# Shaping a nanobody against a RelE/ParE family toxin

The target is a type II toxin-antitoxin system toxin of the RelE/ParE family, from Stomatobaculum longum.

Target sequence: MNQLHFSPSAQQDLLKIKQYIEEELRNPTAAESTVQRILQSLHILKQYAQAGTPLATLTAVKTDYRFITGGNYMSFYRIRQTDIYIDRILYSHRDYLRTLLQPAPSADNSDDEAETFH

Starting nanobody (VHH): QVQLVESGGGLVQPRGSLRLSCAASGFTVSFFDMSWYRQAPGKEREMVSTIEPVGGTTNYSDSVKGRFTISRDNAKNTVYLHMNSLKPEDTAVYYCNAQTIEGEPWGQGTQVTVSS

Backbone model:
Amino acid sequence: MNQLHFSPSAQQDLLKIKQYIEEELRNPTAAESTVQRILQSLHILKQYAQAGTPLATLTAVKTDYRFITGGNYMSFYRIRQTDIYIDRILYSHRDYLRTLLQPAPSADNSDDEAETFH
Amino acid sequence: QVQLVESGGGLVQPRGSLRLSCAASGFTVSFFDMSWYRQAPGKEREMVSTIEPVGGTTNYSDSVKGRFTISRDNAKNTVYLHMNSLKPEDTAVYYCNAQTIEGEPWGQGTQVTVSS
């Protein structure tokens, strides 16, 4: 079985997704189901690391990222042998390539919020 | 900062019961796999139990299956290990761990001693 590793950014992405749906959309039930759908998509990777789509199919930039979709959210990950590094969890209709492929300052979370909730 | 704090250990008679607690801060326990491990003197650390975020699936080592139960309380951001029918072989320091969080944080452990 493969081991998942959530980055600090991915941990924060999940929390922000849940908080937005609970607080801004006032829908705690949808917040829980959305998080569960994202986690269900990632659970597949424990057994099938290559279940996600190579990001290289969507961009000319050379990258070893893959993504897997849960609802309206894409989880971006890299495979290192049996270790799976989940780096970001982003809304599918945003400029996720810019967010994912740029060096991000650890203190600046405003870009993530804008991209998550157009 | 991610932090895990175990508590609830102690000295107990054989066939007794204990409940261990793992209070987490800096992350949400319901999002990630949570595990209990134990280490007896002179032995390697071994997995005891896990609880998964998806479906709440639980797993147990053969040595504790049917005697121990892992659970979580999301409102308290806390994971529990309910230990029943304790045996001297269960004597160890018990550790909580969040395996899927980068850096794999560990708590400091809580001592469980089962005596005759």

The target site combines a strand (Gln3 to Phe6), a helical stretch (Pro8 to Lys18) and a helical face running from Val35 to Lys46. Numbering is sequential along each chain and follows no antibody scheme.

Every structure and outcome here rests on prediction rather than measurement. All mutations are in the binder, and each design is built on and compared with the working design, the best so far.

## Design 1

Problem: In CDR1, Thr28 grazes target Leu15 and Phe32 packs against target Phe6, Gln11 and Leu14. In CDR3, Glu104 brushes target His5. Is T28S+F32I+E104L something I'd regret ordering?

Solution: Probably; predicted binding gets far worse, and no reliable complex emerges. Losing the Phe32 ring may leave a hydrophobic gap, though the three effects cannot be separated.

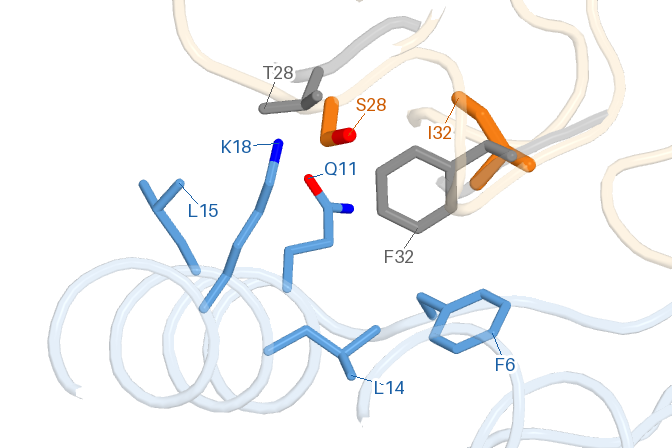
F32I and T28S near target Phe6, Gln11, Leu14 and Leu15, with old side chains gray, new ones orange and target residues blue. Only one of the repeated predictions is pictured each time, with dashes for its possible hydrogen bonds; the description keeps to bonds found in a majority of the models.

## Design 2

Problem: Ile101 in CDR3 rests against target Gln11. How would binding shift if the binder took on I101Y?

Solution: It would likely weaken sharply. The binder's placement becomes uncertain, leaving no contacts to explain why. The result applies to tyrosine in this particular sequence background.

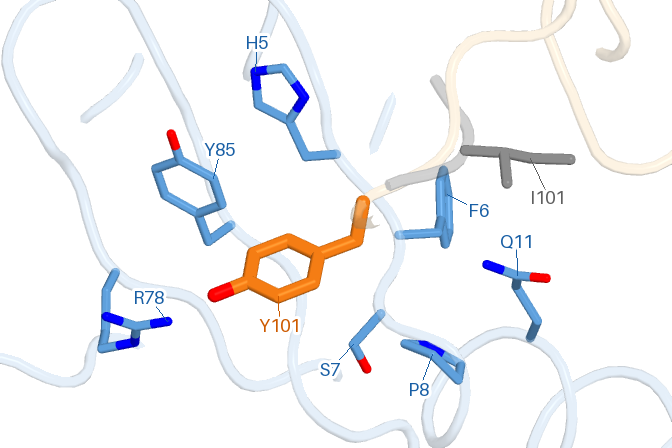
I101Y laid onto the earlier pose, near target Phe6, Pro8 and Gln11.

## Design 3

Problem: Phe27 has no steady partner, Phe31 packs against target Leu14, Lys18 and Val35, and Val54 in CDR2 meets target Leu39 and Gln40. What happens to affinity with F27Y+F31W+V54T?

Solution: Predicted affinity falls. Tyr27 stays unengaged, Trp31 additionally reaches target Leu15 and Leu39, and Thr54 trades packing for a hydrogen bond to target Gln36. However, Gln99 loses its backbone hydrogen bond to target Gln3, and Thr100 stops packing against target Phe6. Added bulk may be nudging CDR3 away from the strand.

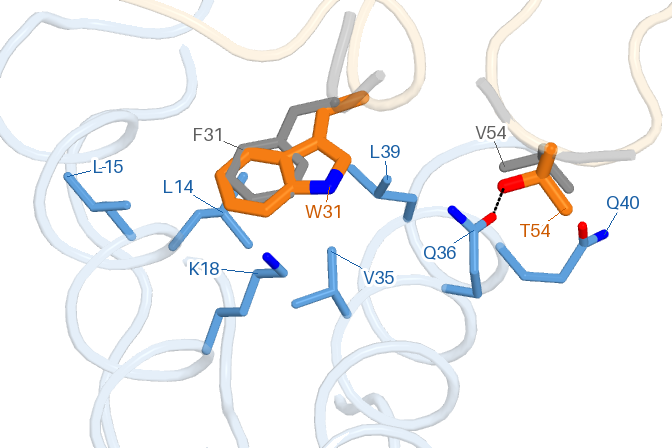
F31W and V54T near target Leu14, Lys18, Gln36 and Leu39.

## Design 4

Problem: Ser30 skims target Leu39, while Phe31 and Phe32 together cover target Phe6, Gln11, Leu14, Lys18 and Val35. Would S30W+F31M+F32I help or hurt the interaction?

Solution: Hurt badly, according to the prediction, which yields no dependable arrangement. Both rings over this largely hydrophobic patch are gone, and Trp30 could also crowd the interface.

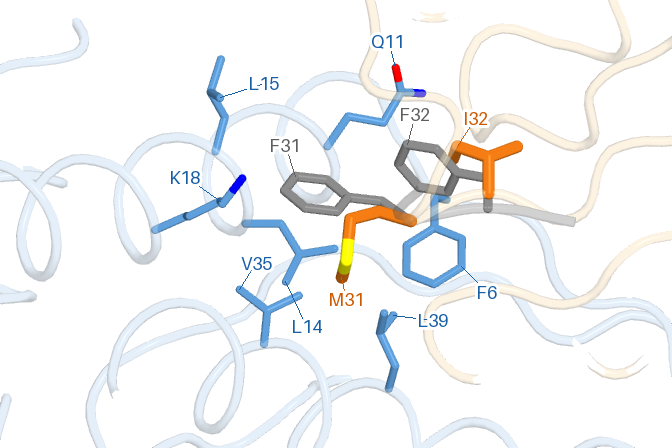
F31M and F32I laid onto the earlier pose, near target Phe6, Leu14 and Val35.

## Design 5

Problem: Phe27 lacks a stable contact, Glu52 forms a salt bridge with target Lys46, and Pro53 grazes target Gln36 and Leu39. Would I regret ordering F27R+E52Y+P53G?

Solution: Probably; modelled binding is much worse, with no settled complex. Tyrosine cannot supply the negative charge, and glycine may loosen a loop that proline stiffens.

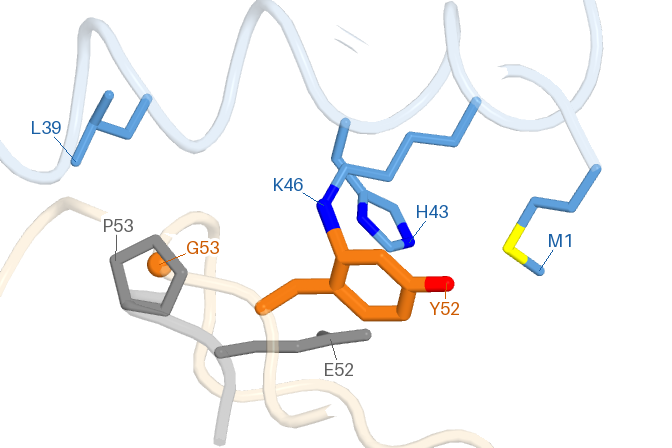
E52Y and P53G near target Leu39, His43 and Lys46.

## Design 6

Problem: Phe31 lies against target Leu14, Lys18 and Val35, Ile101 meets target Gln11, and Glu104 brushes target His5. How would binding shift with F31P+I101L+E104S?

Solution: It would likely weaken greatly, and no convincing placement appears. Pro31 is a plausible cause, since it removes a ring and constrains the backbone, but it is not tested alone.

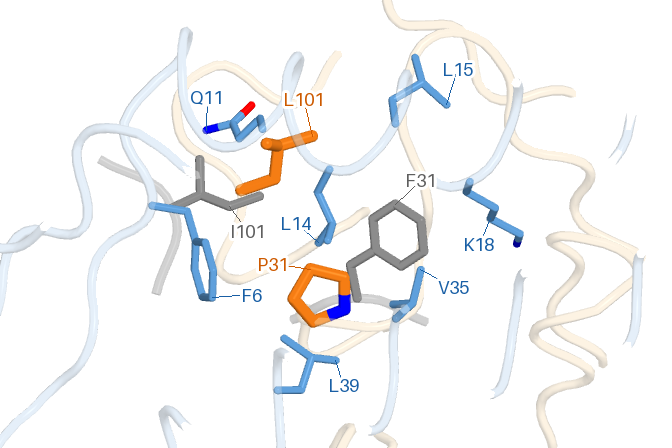
F31P and I101L near target Gln11, Leu14 and Val35.

## Design 7

Problem: Glu104 makes only glancing contact with target His5. What happens to affinity when E104S is introduced alone?

Solution: Predicted affinity rises, and this becomes the working design. Ser104 has no steady partner, and Gln99 loses its backbone hydrogen bond to target Gln3, so the contacts do not explain the gain.

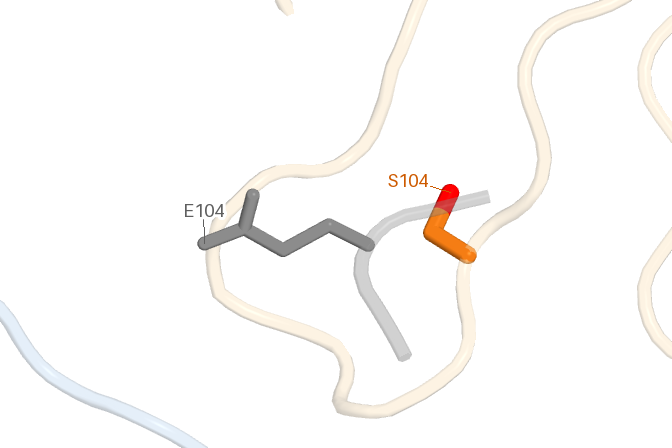
E104S with the old binder laid onto the new pose and no target residue close enough to draw.

## Design 8

Problem: Ser30 skims target Leu39, Glu52 pairs with target Lys46, and Ile101 rests against target Gln11. Would S30A+E52D+I101L help or hurt?

Solution: Help, by prediction, and all three carry forward. Ala30 still skims Leu39, Asp52 keeps the salt bridge, and Leu101 adds target Phe6. Elsewhere, Phe31 gains target Leu15, Val54 gains target His43, and Gln99 hydrogen-bonds to target Gln3. The binder seems to sit more snugly, though no single mutation can take the credit.

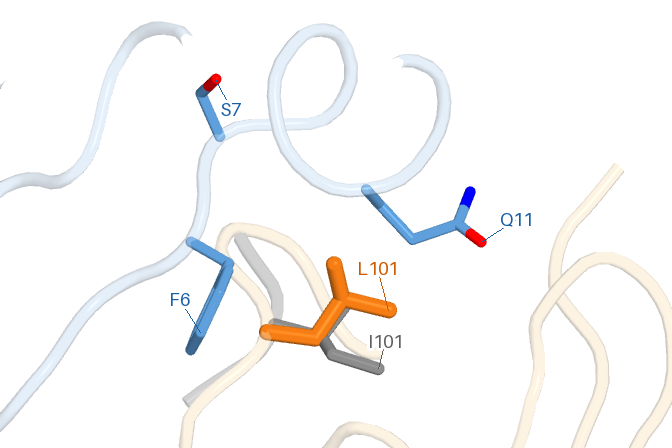
I101L near target Phe6, Ser7 and Gln11.

## Design 9

Problem: Asp52 pairs with target Lys46, Gln99 hydrogen-bonds to target Gln3, and Leu101 packs against target Phe6 and Gln11. Is D52E+Q99L+L101Y an order I'd regret?

Solution: No, it improves predicted binding and becomes the working design. Glu52 retains the salt bridge, Leu99 packs against Gln3, and Tyr101 spans target Phe6, Ser7, Pro8 and Gln11, although Val54 loses target His43. A broad ring plausibly suits this strand-to-helix corner. Given Design 2, tyrosine apparently needs support from one or more of Ala30, Leu99 and Ser104.

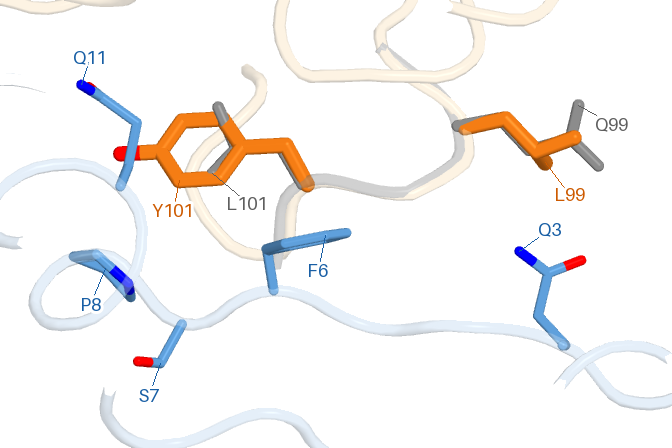
L101Y and Q99L near target Gln3, Phe6, Pro8 and Gln11.

## Design 10

Problem: Gly55 has no steady contact, Leu99 meets target Gln3, and Tyr101 covers target Phe6, Ser7, Pro8 and Gln11. How would binding shift with G55D+L99Q+Y101L?

Solution: It would probably weaken drastically, with no trustworthy complex. Gln99 and Leu101 coexist in Design 8, so suspicion falls on Asp55, which could strain the CDR2 turn or repel nearby Glu52.

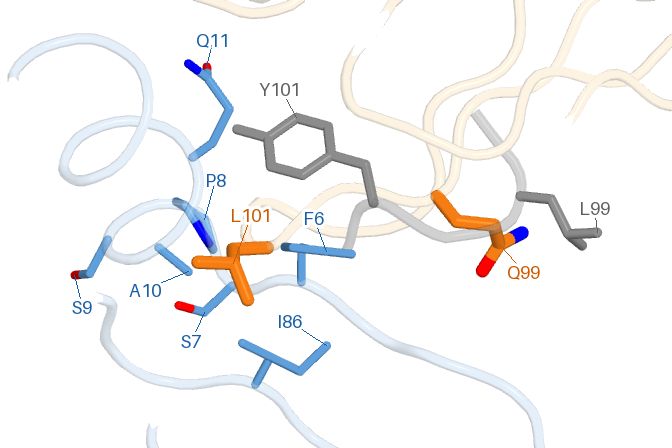
Y101L and L99Q laid onto the earlier pose, near target Phe6, Pro8 and Gln11.

## Design 11

Problem: Thr100 packs against target Leu4 and Phe6, and its backbone hydrogen-bonds to that of Phe6. What happens to affinity with T100I?

Solution: Computed affinity falls steeply, and the binder finds no clear position. Extra bulk or the missing hydroxyl may disturb the close backbone pairing, despite the hydrophobic neighbors.

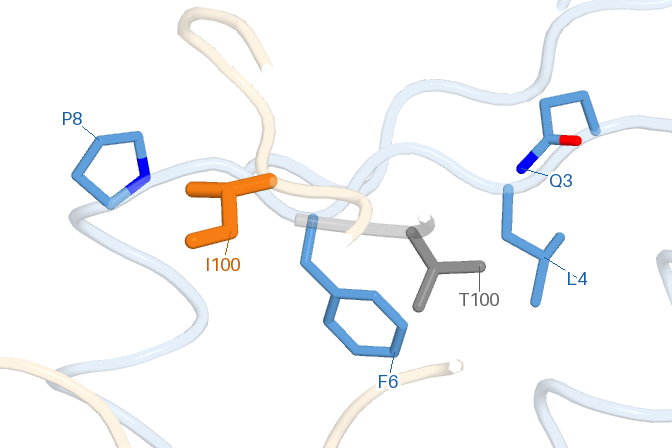
T100I laid onto the earlier pose, near target Leu4 and Phe6.

## Design 12

Problem: Phe27 now meets target Gln11, and Tyr101 covers the corner around target Pro8. Glu102 lies along target His5, Phe6 and Ser7, pairing backbones with Phe6. Would F27W+Y101D+E102V help or hurt?

Solution: Hurt severely, as modelled, leaving the complex unresolved. Asp101 puts a charge where a ring packed, and Val102 may upset the strand pairing, but neither is isolated.

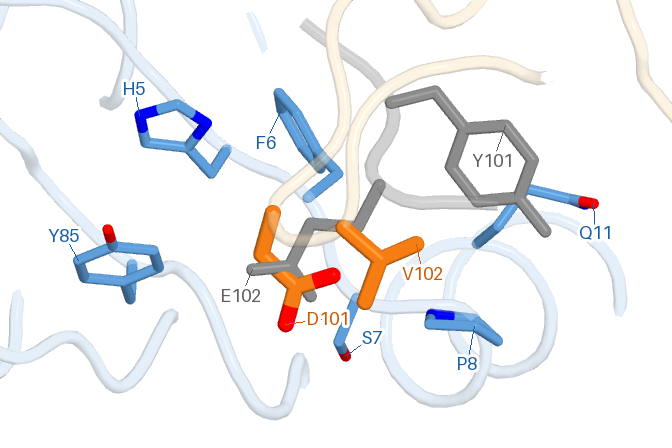
Y101D and E102V laid onto the earlier pose, near target His5, Phe6 and Pro8.

## Design 13

Problem: Phe27 packs against target Gln11. Would I regret ordering F27V?

Solution: Not really; predicted binding is about unchanged, and the working design stays. Val27 only grazes Gln11, which gains a hydrogen bond from the binder's Gly26 backbone. Leu99 loses target Gln3, while Tyr101 and Glu102 stop packing against target Phe6. These changes may offset one another, and the ring at 27 appears dispensable.

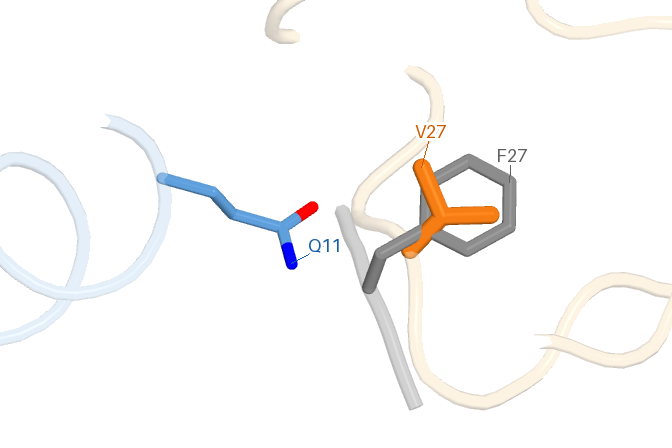
F27V beside target Gln11.

## Design 14

Problem: Tyr101 spans target Phe6, Ser7, Pro8 and Gln11. How would binding shift with Y101L alone?

Solution: It would likely weaken. Leu101 keeps only Gln11. This isolates tyrosine's advantage in the working design, probably a flat surface wide enough to bridge strand and helix.

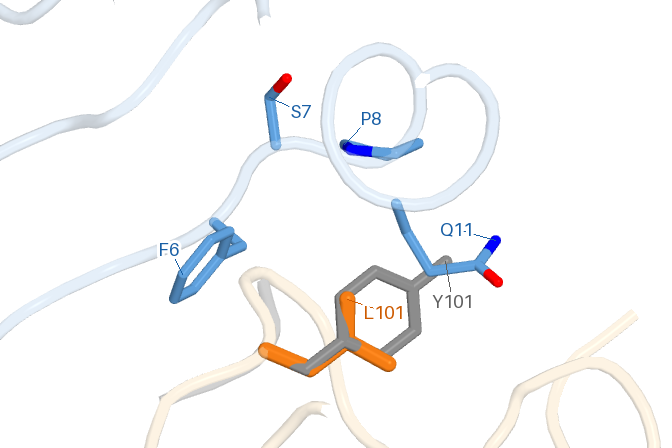
Y101L near target Phe6, Ser7, Pro8 and Gln11.

## Design 15

Problem: Asp33 in CDR1 forms a salt bridge with target Lys46. What happens to affinity when D33V is introduced?

Solution: Predicted affinity plunges, and the binder sits differently. Val33 packs against target Gln11 and Leu15, with a backbone hydrogen bond to Gln11. The lost charge pair probably helps set the binder's orientation.

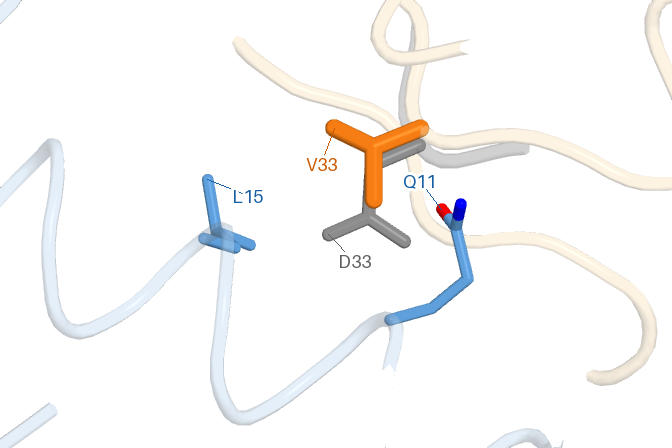
D33V near target Gln11 and Leu15, with the old binder laid onto the new pose.

## Design 16

Problem: Phe27 meets target Gln11, Glu52 pairs with target Lys46, and Val54 packs against target Leu39 and Gln40. Would F27L+E52Y+V54T help or hurt?

Solution: Hurt, the prediction says. Leu27 and Tyr52 merely brush their partners, while Thr54 preserves the packing. The binder's Gly26 and Pro53 backbones gain hydrogen bonds to target Gln11 and Gln36 respectively, but Tyr101 and Glu102 lose packing around target Phe6. The missing salt bridge is a likely contributor.

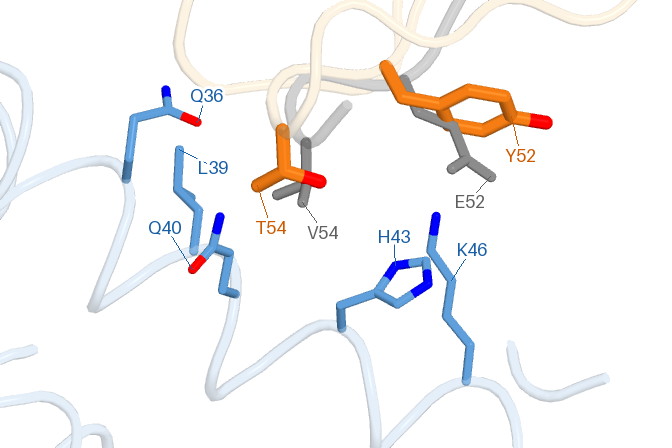
V54T and E52Y near target Leu39, Gln40 and Lys46.

## Design 17

Problem: Phe32 meets target Phe6 and Gln11, Thr100 lies against target Leu4 and Phe6, and Tyr101 spans target Phe6, Ser7, Pro8 and Gln11. Is F32Y+T100D+Y101I something I'd regret ordering?

Solution: Probably; computed binding gets worse. Tyr32 keeps only Phe6, and Ile101 only Gln11. Asp100 retains the backbone pairing and hydrogen-bonds to target Gln3, but loses Leu4. Phe27 and Leu99 also lose their contacts, so the new polar bond seemingly cannot repay the lost packing.

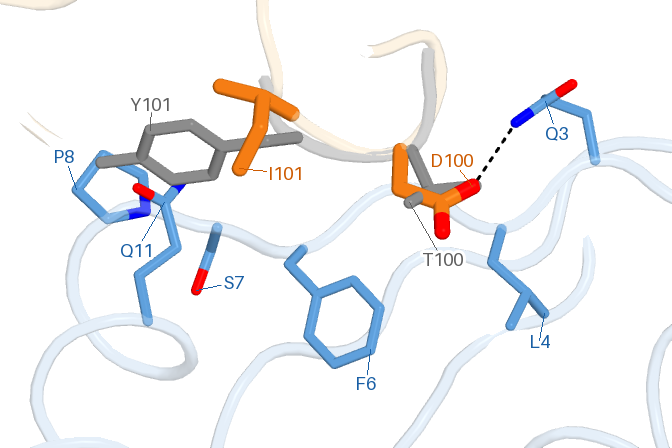
T100D and Y101I near target Gln3, Leu4, Phe6 and Gln11.

## Design 18

Problem: Phe27 meets target Gln11, Leu99 meets target Gln3, and Phe31 nestles among target Gln11, Leu14, Leu15, Lys18 and Val35. How would binding shift with F27L+F31S+L99F?

Solution: It would likely weaken a great deal, with no credible complex. Small, polar Ser31 would leave its hydrophobic patch uncovered, although Phe99 could also contribute.

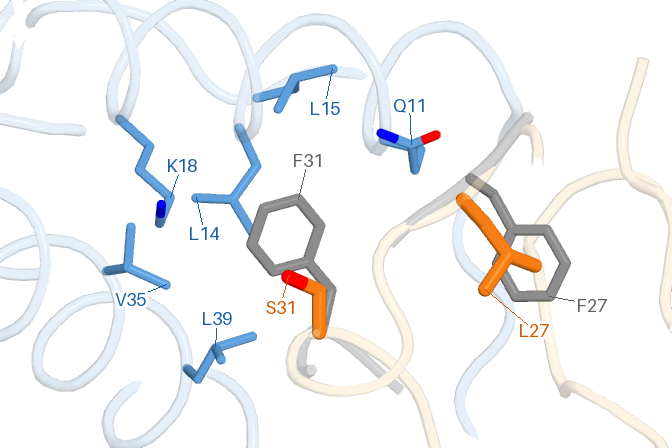
F31S and F27L laid onto the earlier pose, near target Gln11, Leu14, Leu15 and Val35.

## What this target wants from a binder

The best overall is Design 9, which differs from the start by S30A+Q99L+I101Y+E104S. It is predicted to bind far better, with a confidently modelled interface.

Final sequence: QVQLVESGGGLVQPRGSLRLSCAASGFTVAFFDMSWYRQAPGKEREMVSTIEPVGGTTNYSDSVKGRFTISRDNAKNTVYLHMNSLKPEDTAVYYCNALTYEGSPWGQGTQVTVSS

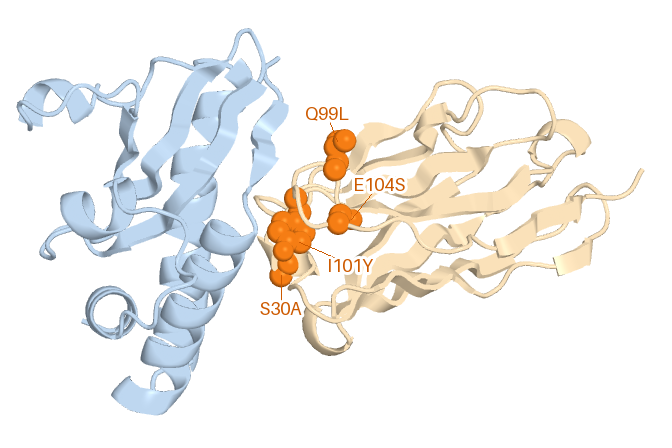
The final complex, with the target pale blue, the binder pale orange and side chains that differ from the start as orange spheres.

The predictions favor a CDR3 that pairs with the target strand, with compact Thr100 and Glu102 both hydrogen-bonding to the backbone of target Phe6. Between them, Tyr101 covers the corner from target Phe6 to Gln11. That preference depends on context, so keep it with Ala30, Leu99 and Ser104. Serine also outperforms glutamate at 104, for reasons the contacts leave open.

Across the helices, the predictions favor Phe31 against target Leu14, Leu15 and Val35, Phe32 against target Phe6 and Gln11, and Val54 beside target Leu39. These positions change only alongside others, so their individual roles are less certain. Target Lys46 calls for negative charge: Asp33, plus glutamate or aspartate at 52. Binder position 27 can accept a smaller hydrophobic side chain.

The predictions argue against removing either acid, putting isoleucine at 100 or shrinking Tyr101 in the final background. More tentatively, avoid replacing the phenylalanines at 31 and 32 or putting aspartate at 55.